Interviewer: The target is a cell wall hydrolase SleB domain-containing protein from Paenibacillus, with this sequence: MTLRERLWMLGYKDSQLKKALLAFQRDFHTSKSKALSKLTLLRLRKLTNGNMKLNLLSRIIHSESNGEPYRGMVAVGAVVLNRLKSHQFPNSLTAVITQPLAFTVVQNGRFWLEPTLLSYKAAKEAFSGTDPTGNCLFFFNPDLSSSRWILRLRPKLRIGRHVFA

The starting minibinder is: MTKEEVLLKFVEEYGEALFDKPYEEKVRLVREFFRRHGYRLTRREAEIYVSLGFLYDSYEAWRESQ

In silico complex, binder last:
């Protein structure tokens, strides 16, 4: 699979390859250089080899759910998928995950840690339609969040350390 | 006004009004508001400002995280 095809699968469809590459690098915080790096190519392969949607979702689940119970892992996956279905959010999985400031783990590099088999299992279960949250669009740890807006959301339920709303 | 001052004004005037709007409409409204104040935002800049209005309490917290 070519570099262009991998970028296209993720939704970077600019006819100019350099522009598609820069958009990927910007969204996933991989590099500020216009030159293709070995790391950027490795990361493209990690996302686009095999099942791309499963790779994307399992990485978010893994990196956001440190120390959470399995049901909480499925719940995080469900929130991401609920955003994908909602017109209030971007309309592709790549865009939901890379929405600016949505997931700190994408910005700080934790997203690129290898997900566990349990994280893949939770992603598959979320894709199958399991939603422990009942259509929540937000999750946060109230002990760690500094967002005044998200802290004002009315909680629907708590699983582990996460509040879902 | 600086971009930061325009952003704060936007959040104060439109923050709750943006909550239920379609994502593409949020982006358009931010770009239009900034254009009226003399700033032409790229799409990515507008998306950042949409997120700052929803996902962070203040621009200062975001800048410190850069």
């Amino acid at each position: 699979m070519t570099l262009r095809e991998r970028l296209w699968m993720l939704g970077y469809k600019d006819s100019q390859l350099k522009k598609a590459l820069l958009a990927f690098q910007r969204d996933f915080h991989t590099s500020k250089s216009k030159a293709l790096s070995k790391l950027t190519l490795l990361r493209l392969r990690k996302l686009t080899n095999g099942n791309m949607k499963l790779n994307l979702l399992s990485r978010i689940i893994h990196s956001e759910s440190n120390g959470e119970p399995y049901r909480g892992m499925v719940a995080v996956g469900a929130v991401v998928l609920n955003r994908l279905k909602s017109h209030q959010f971007p309309n592709s999985l790549t865009a939901v995950i890379t929405q600016p400031l949505a997931f700190t783990v994408v910005q700080n590099g934790r997203f690129w840690l290898e997900p566990t088999l349990l994280s893949y299992k939770a992603a598959k279960e979320a894709f199958s339609g399991t939603d422990p949250t009942g259509n929540c669009l937000f999750f946060f740890n109230p002990d760690l969040s500094s967002s005044r807006w998200i802290l004002r959301l009315r909680p629907k339920l708590r699983i582990g350390r996460h509040v879902f709303a | 006004m600086t971009k930061e001052e325009v952003l704060l004004k936007f959040v104060e005037e439109y923050g709750e009004a943006l909550f239920d709007k379609p994502y593409e409409e949020k982006v358009r409204l931010v770009r239009e508001f900034f254009r009226r104040h003399g700033y032409r935002l790229t799409r990515r800049e507008a998306e950042i400002y949409v997120s700052l209005g929803f996902l962070y309490d203040s621009y200062e917290a975001w800048r410190e995280s850069q």

Every structure and outcome here comes from computation, and no affinity has been measured.

True or false: E64→D in the binder strengthens predicted binding.

Designer: False; predicted binding is essentially unchanged. Position 64 lies in the binder's fifth helix, where neither glutamate nor the shorter aspartate makes a steady contact with the target. The starting design remains the parent.

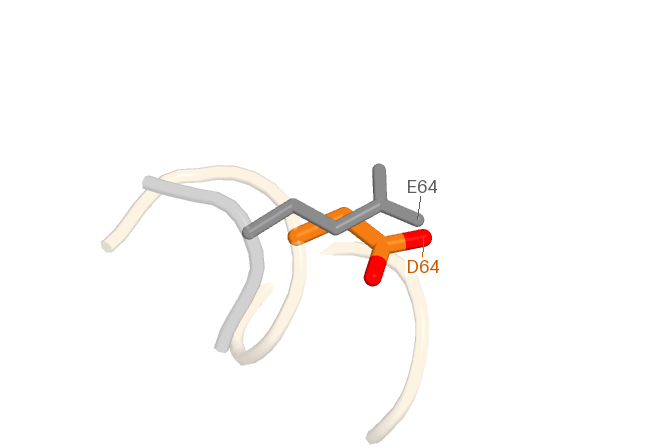
E64→D, with no target residue near enough to draw; close-ups show old side chains in gray, new ones in orange and target residues in blue. Each close-up shows one of several predicted models, with close polar atoms joined by dashes; the text goes by what most predictions agree on, which may be fewer bonds.

Interviewer: Does the P22→Y/Y23→I/E47→I mutant retain less predicted affinity than the parent?

Designer: Yes, far less. In the parent, loop residue P22 rests against the target's H87. Y23, in the third helix, forms a backbone hydrogen bond with H87 and lies against the target's Q88, F89 and P90. E47, in the fourth helix, touches the target's P100. The mutant has no reliable placement on the target, perhaps because both loop patches are disturbed at once, but I can't single out a substitution. The parent stays.

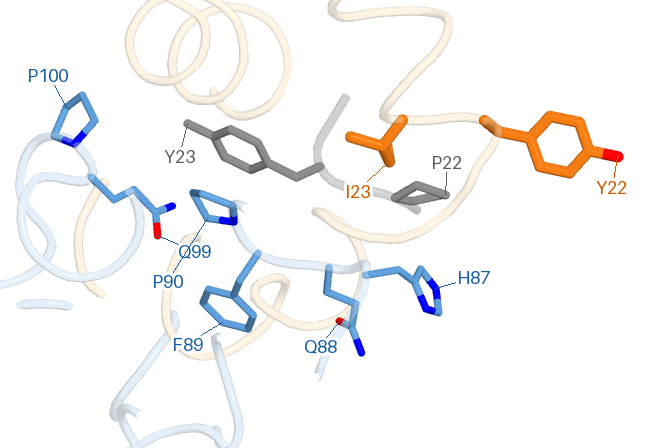
P22→Y/Y23→I laid onto the parent's pose, beside target residues H87 to P90, Q99 and P100.

Interviewer: Does D20→L/L52→Y/S65→L retain, exceed or fall short of the parent's predicted binding?

Designer: It falls far short, and the prediction settles on no clear pose. The binder's D20 and S65 only graze the target in the parent, whereas L52, in the fifth helix, sits against the target's L101. A bulky tyrosine may crowd that spot, though the two new leucines could also contribute. None of these is kept.

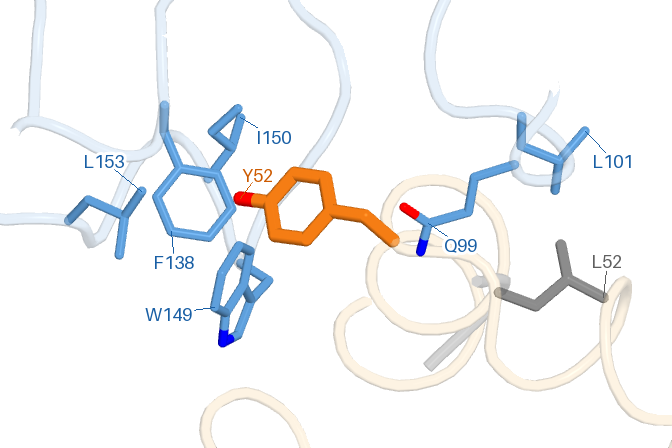
L52→Y laid onto the parent's pose, near target residues including L101, F138 and W149.

Interviewer: Is the L52→P/F54→I/E64→D mutant predicted to be a stronger binder?

Designer: Yes, stronger, and it becomes the parent. The pose shifts, and two fifth-helix positions trade partners. Position 52 leaves the target's L101 and, as proline, meets F138 and W149, while position 54 leaves W149 and, as isoleucine, meets L101. D64 now forms salt bridges with the target's R148 and R152. The binder's Y56 and E60 also reach W149, and E60 pairs with R152. In exchange, the binder's F19 loses W149, and S51 loses both L101 and its hydrogen bond to the target's P100 backbone.

E64→D made little difference alone, so I infer that the changes at 52 and 54, singly or together, reseat the helix and bring its acidic residues to the arginines.

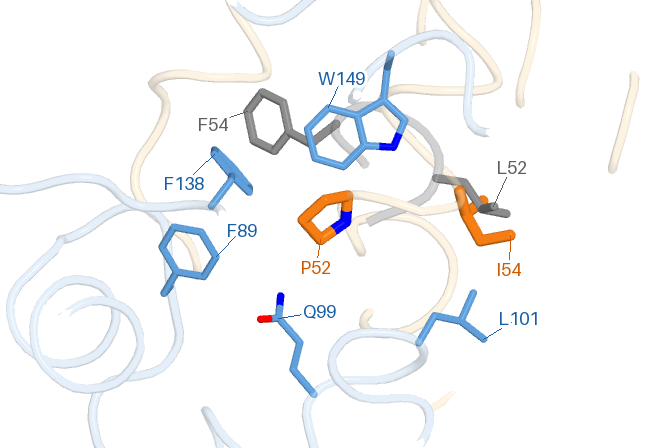
L52→P/F54→I with the old binder laid onto the new pose, near target residues including L101, F138 and W149.

Interviewer: Which direction does predicted binding move with E47→R?

Designer: Sharply downward, so the parent stands. The binder's E47 lies against the target's P100, and with arginine there the complex has no dependable pose. Reversing the charge may be unfavorable so close to the binder's own R44, but the contacts don't establish that.

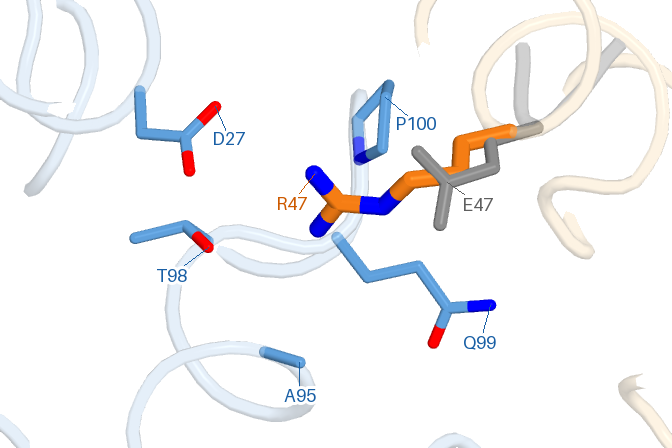
E47→R near target residues D27, A95, T98, Q99 and P100.

Interviewer: Does I54→Y reduce predicted binding?

Designer: Yes, severely, and no convincing pose remains. The binder's I54 makes a compact hydrophobic contact with the target's L101. The starting design accommodates phenylalanine here, but in another pose, facing W149. The shifted arrangement may have no room for a ring with a polar hydroxyl. Isoleucine stays.

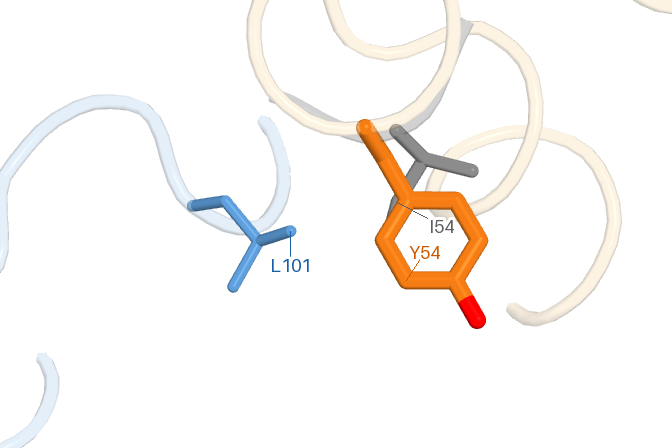
I54→Y beside the target's L101.

Interviewer: True or false: E47→M strengthens predicted binding.

Designer: False; predicted binding gets weaker, and E47 is kept. Methionine still touches the target's P100, but the binder's R44 loses P100 and its E60 loses the target's W149. Simply covering the proline seems insufficient. Since both methionine and arginine fare worse, the negative charge may help position neighboring residues.

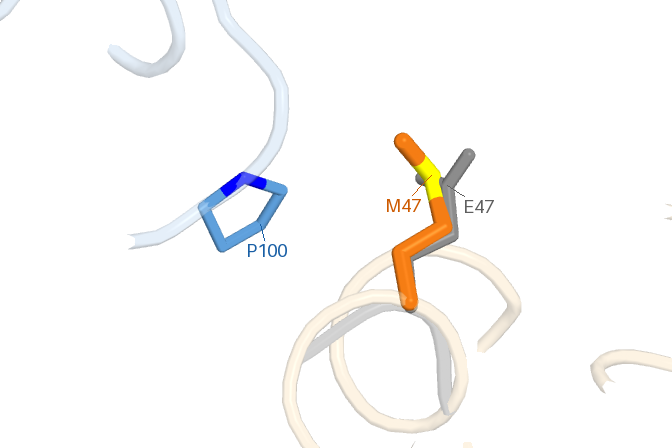
E47→M beside the target's P100.

Interviewer: Does the K26→E mutant retain less predicted affinity than the parent?

Designer: Yes, much less, with no trustworthy pose. The binder's K26, in the third helix, hydrogen-bonds to the backbone of the target's Q88. Lysine can donate a hydrogen bond to a backbone carbonyl, whereas a charged glutamate cannot and would tend to repel it. That probably removes an anchor on this loop, so K26 stays.

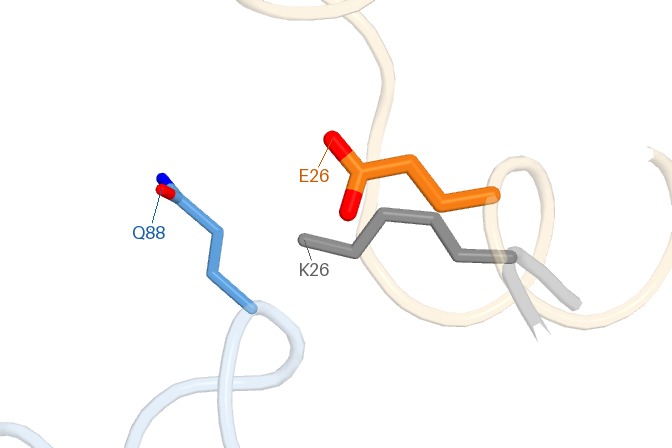
K26→E beside the target's Q88.

Interviewer: Does D20→M/Y23→F/I54→V retain, exceed or fall short of the parent's predicted binding?

Designer: It falls far short, and its placement becomes uncertain. In the parent, D20 in the second helix only brushes the target's Q88, Y23 covers the H87 to P90 loop, and I54 meets L101. Phenylalanine drops a hydroxyl, valine drops one carbon, and methionine replaces a charge with a greasy chain. Any of these could matter, and the contacts don't say which. The parent is unchanged.

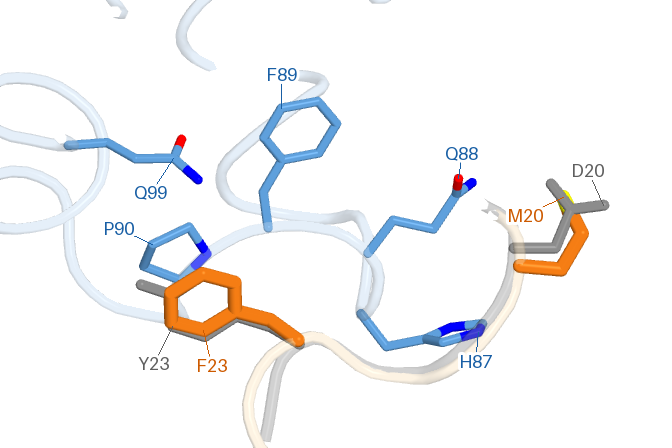
D20→M/Y23→F near target residues H87 to P90 and Q99.

Interviewer: Is the R44→I mutant predicted to be a stronger binder?

Designer: No, it's a weaker one, and it isn't kept. The binder's R44, in the fourth helix, forms a salt bridge with the target's D27 and reaches P100. Isoleucine does neither, touching only the target's R26. Farther away, the binder's I54 loses L101, E60 loses W149, and D64 loses its salt bridge to R152. A short, branched side chain may be unable to span this site, letting the whole interface loosen.

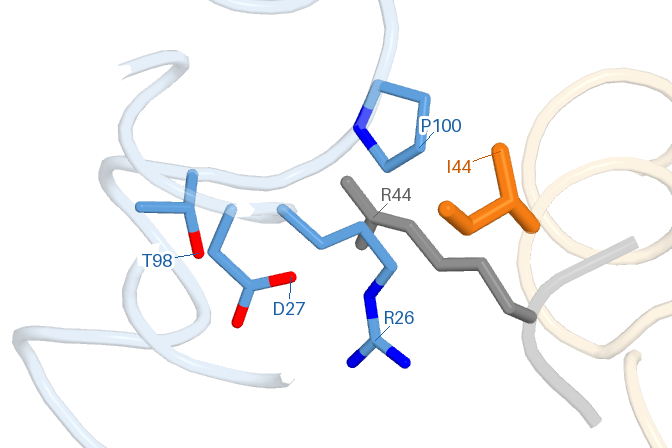
R44→I among target residues R26, D27, T98 and P100.

Interviewer: Which direction does predicted binding move with G53→M?

Designer: Upward, and this mutant becomes the parent. Glycine, in the fifth helix, has no side chain and scarcely reaches the target's W149. Methionine contacts L101, S147 and W149, so its flexible, nonpolar chain appears to fill a gap between them. The binder's D57 also gains a hydrogen bond to the backbone of the target's R148, and E60 settles against that arginine.

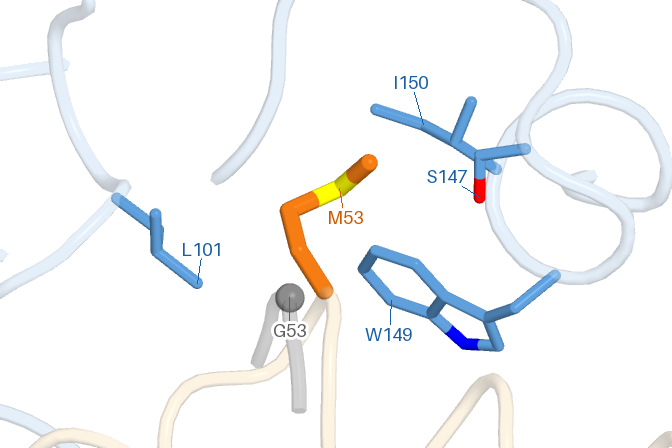
G53→M among target residues L101, S147, W149 and I150.

Interviewer: Does Y23→E/Y56→F/E60→K reduce predicted binding?

Designer: Yes, it reduces it, and the binder adopts a different pose. E23 makes no lasting contact, where tyrosine holds the target's H87 to P90 loop. F56 keeps the target's W149 and adds F138, R152 and L153. K60 gives up R148, W149 and the salt bridge to R152, moving to the target's F140 and L144. Losing the aromatic anchor and bringing a positive charge toward arginines are both plausible costs, but I can't separate them. The parent stays.

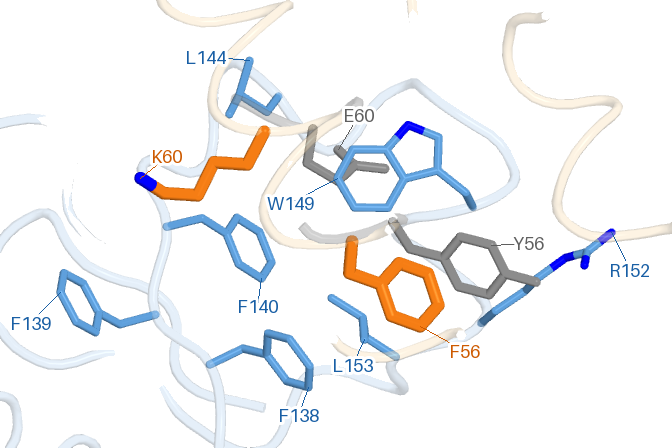
Y56→F/E60→K with the old binder laid onto the new pose, near target residues including F138, F140, L144, W149 and R152.

Interviewer: True or false: E47→R strengthens predicted binding now that the parent carries M53.

Designer: False; predicted binding again gets much weaker. This time arginine does sit against the target's P100, as glutamate does, so that contact doesn't explain the loss. The result fits a preference for negative charge at this position, and E47 stays.

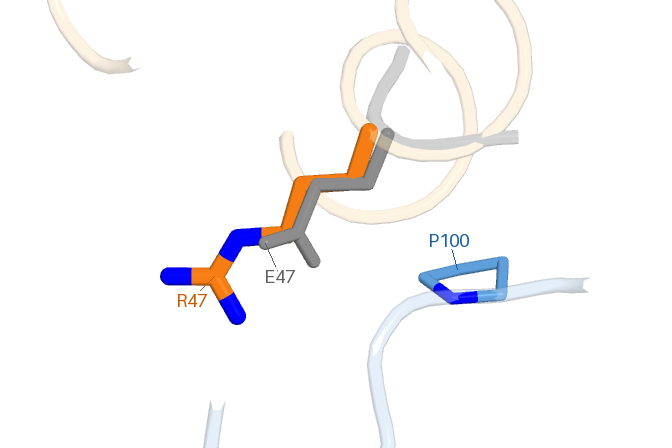
E47→R beside the target's P100.

Interviewer: Does the D20→N/E60→Q/A61→I mutant retain less predicted affinity than the parent?

Designer: Yes, it retains less and is set aside. N20 keeps the backbone hydrogen bond that D20 makes to the target's H87 in this parent. I61 leans on the target's R148, which alanine hardly reaches, and the binder's R63 is no longer close to the like-charged R152. However, Q60 merely touches R152, losing the salt bridge and the contacts with R148 and W149. Neutralizing E60 is the likeliest cost, although it isn't tested alone.

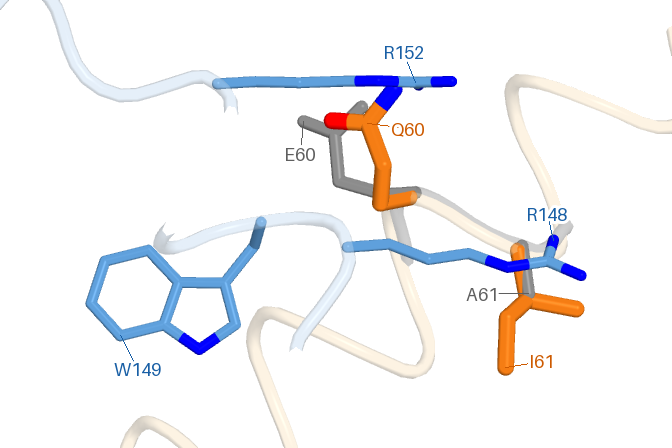
E60→Q/A61→I near target residues R148, W149 and R152.

Interviewer: Does I48→W retain, exceed or fall short of the parent's predicted binding?

Designer: It exceeds it and becomes the parent. Isoleucine, in the fourth helix, touches only the target's P100, while tryptophan covers both P100 and L101. Its broad ring suits a proline and a leucine, and probably buries more of this nonpolar loop.

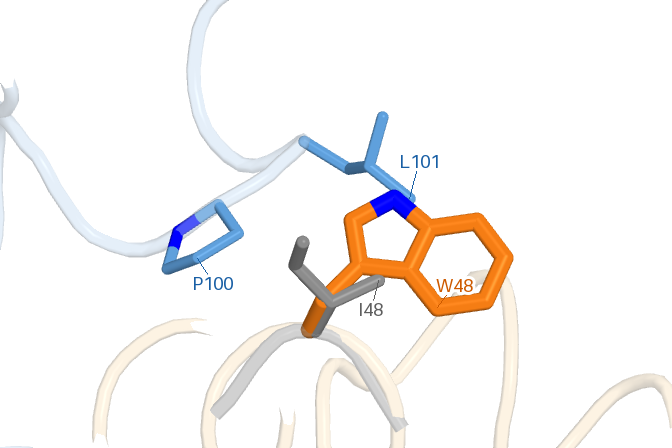
I48→W beside the target's P100 and L101.

Interviewer: Is the R44→Y mutant predicted to be a stronger binder?

Designer: No, it's expected to bind about as well, so R44 stays. Tyrosine gives up the salt bridge with the target's D27 and a hydrogen bond to the T98 backbone. It keeps contact with R26 and P100, however, and avoids placing a positive charge beside R26. These effects may cancel. Isoleucine, tried in an earlier parent, misses P100, which suggests that reach matters more than charge here.

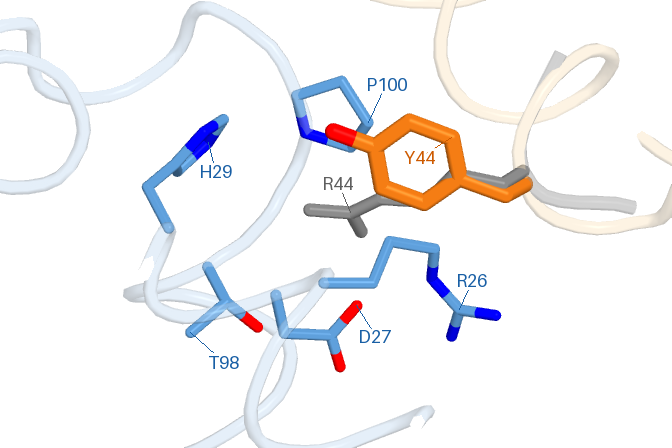
R44→Y among target residues R26, D27, H29, T98 and P100.

Interviewer: Which design is best overall?

Designer: The one carrying I48→W/L52→P/G53→M/F54→I/E64→D. It is predicted to bind far better than the starting design, with a confidently modelled interface. Its sequence is: MTKEEVLLKFVEEYGEALFDKPYEEKVRLVREFFRRHGYRLTRREAEWYVSPMILYDSYEAWRDSQ

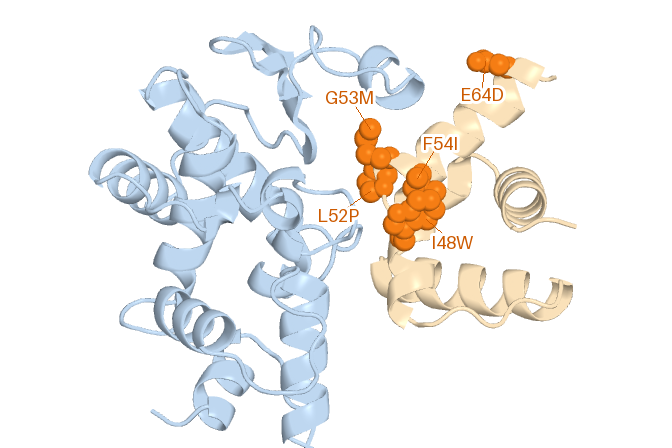
The whole final complex, with the target in pale blue, the binder in pale orange and side chains that differ from the start as orange spheres.

Interviewer: What does this target want from a binder?

Designer: The predictions favor nonpolar cover over the target's P100, L101, F138 and W149. That means a broad ring at binder position 48, a flexible hydrophobic chain at 53 and a compact one at 54, with P52 and Y56 against W149. W48 and M53 each help alone, while P52 and I54 are supported only in combination.

Beside that patch, they favor acidic binder residues: D57 hydrogen-bonds to the target's S147 and the R148 and W149 backbone, E60 pairs with R152, and D64 pairs with both arginines. On the target's H87 to P90 loop, they favor keeping the binder's Y23 ring and the K26 hydrogen-bond donor. Near the target's P100, they favor glutamate at 47 and a far-reaching side chain at 44, either arginine or tyrosine.

They argue against arginine or methionine at 47, glutamate at 26, tyrosine at 54 and isoleucine at 44. Replacing Y23 or removing the charge of E60 also looks risky, though that evidence comes only from mutants with several substitutions.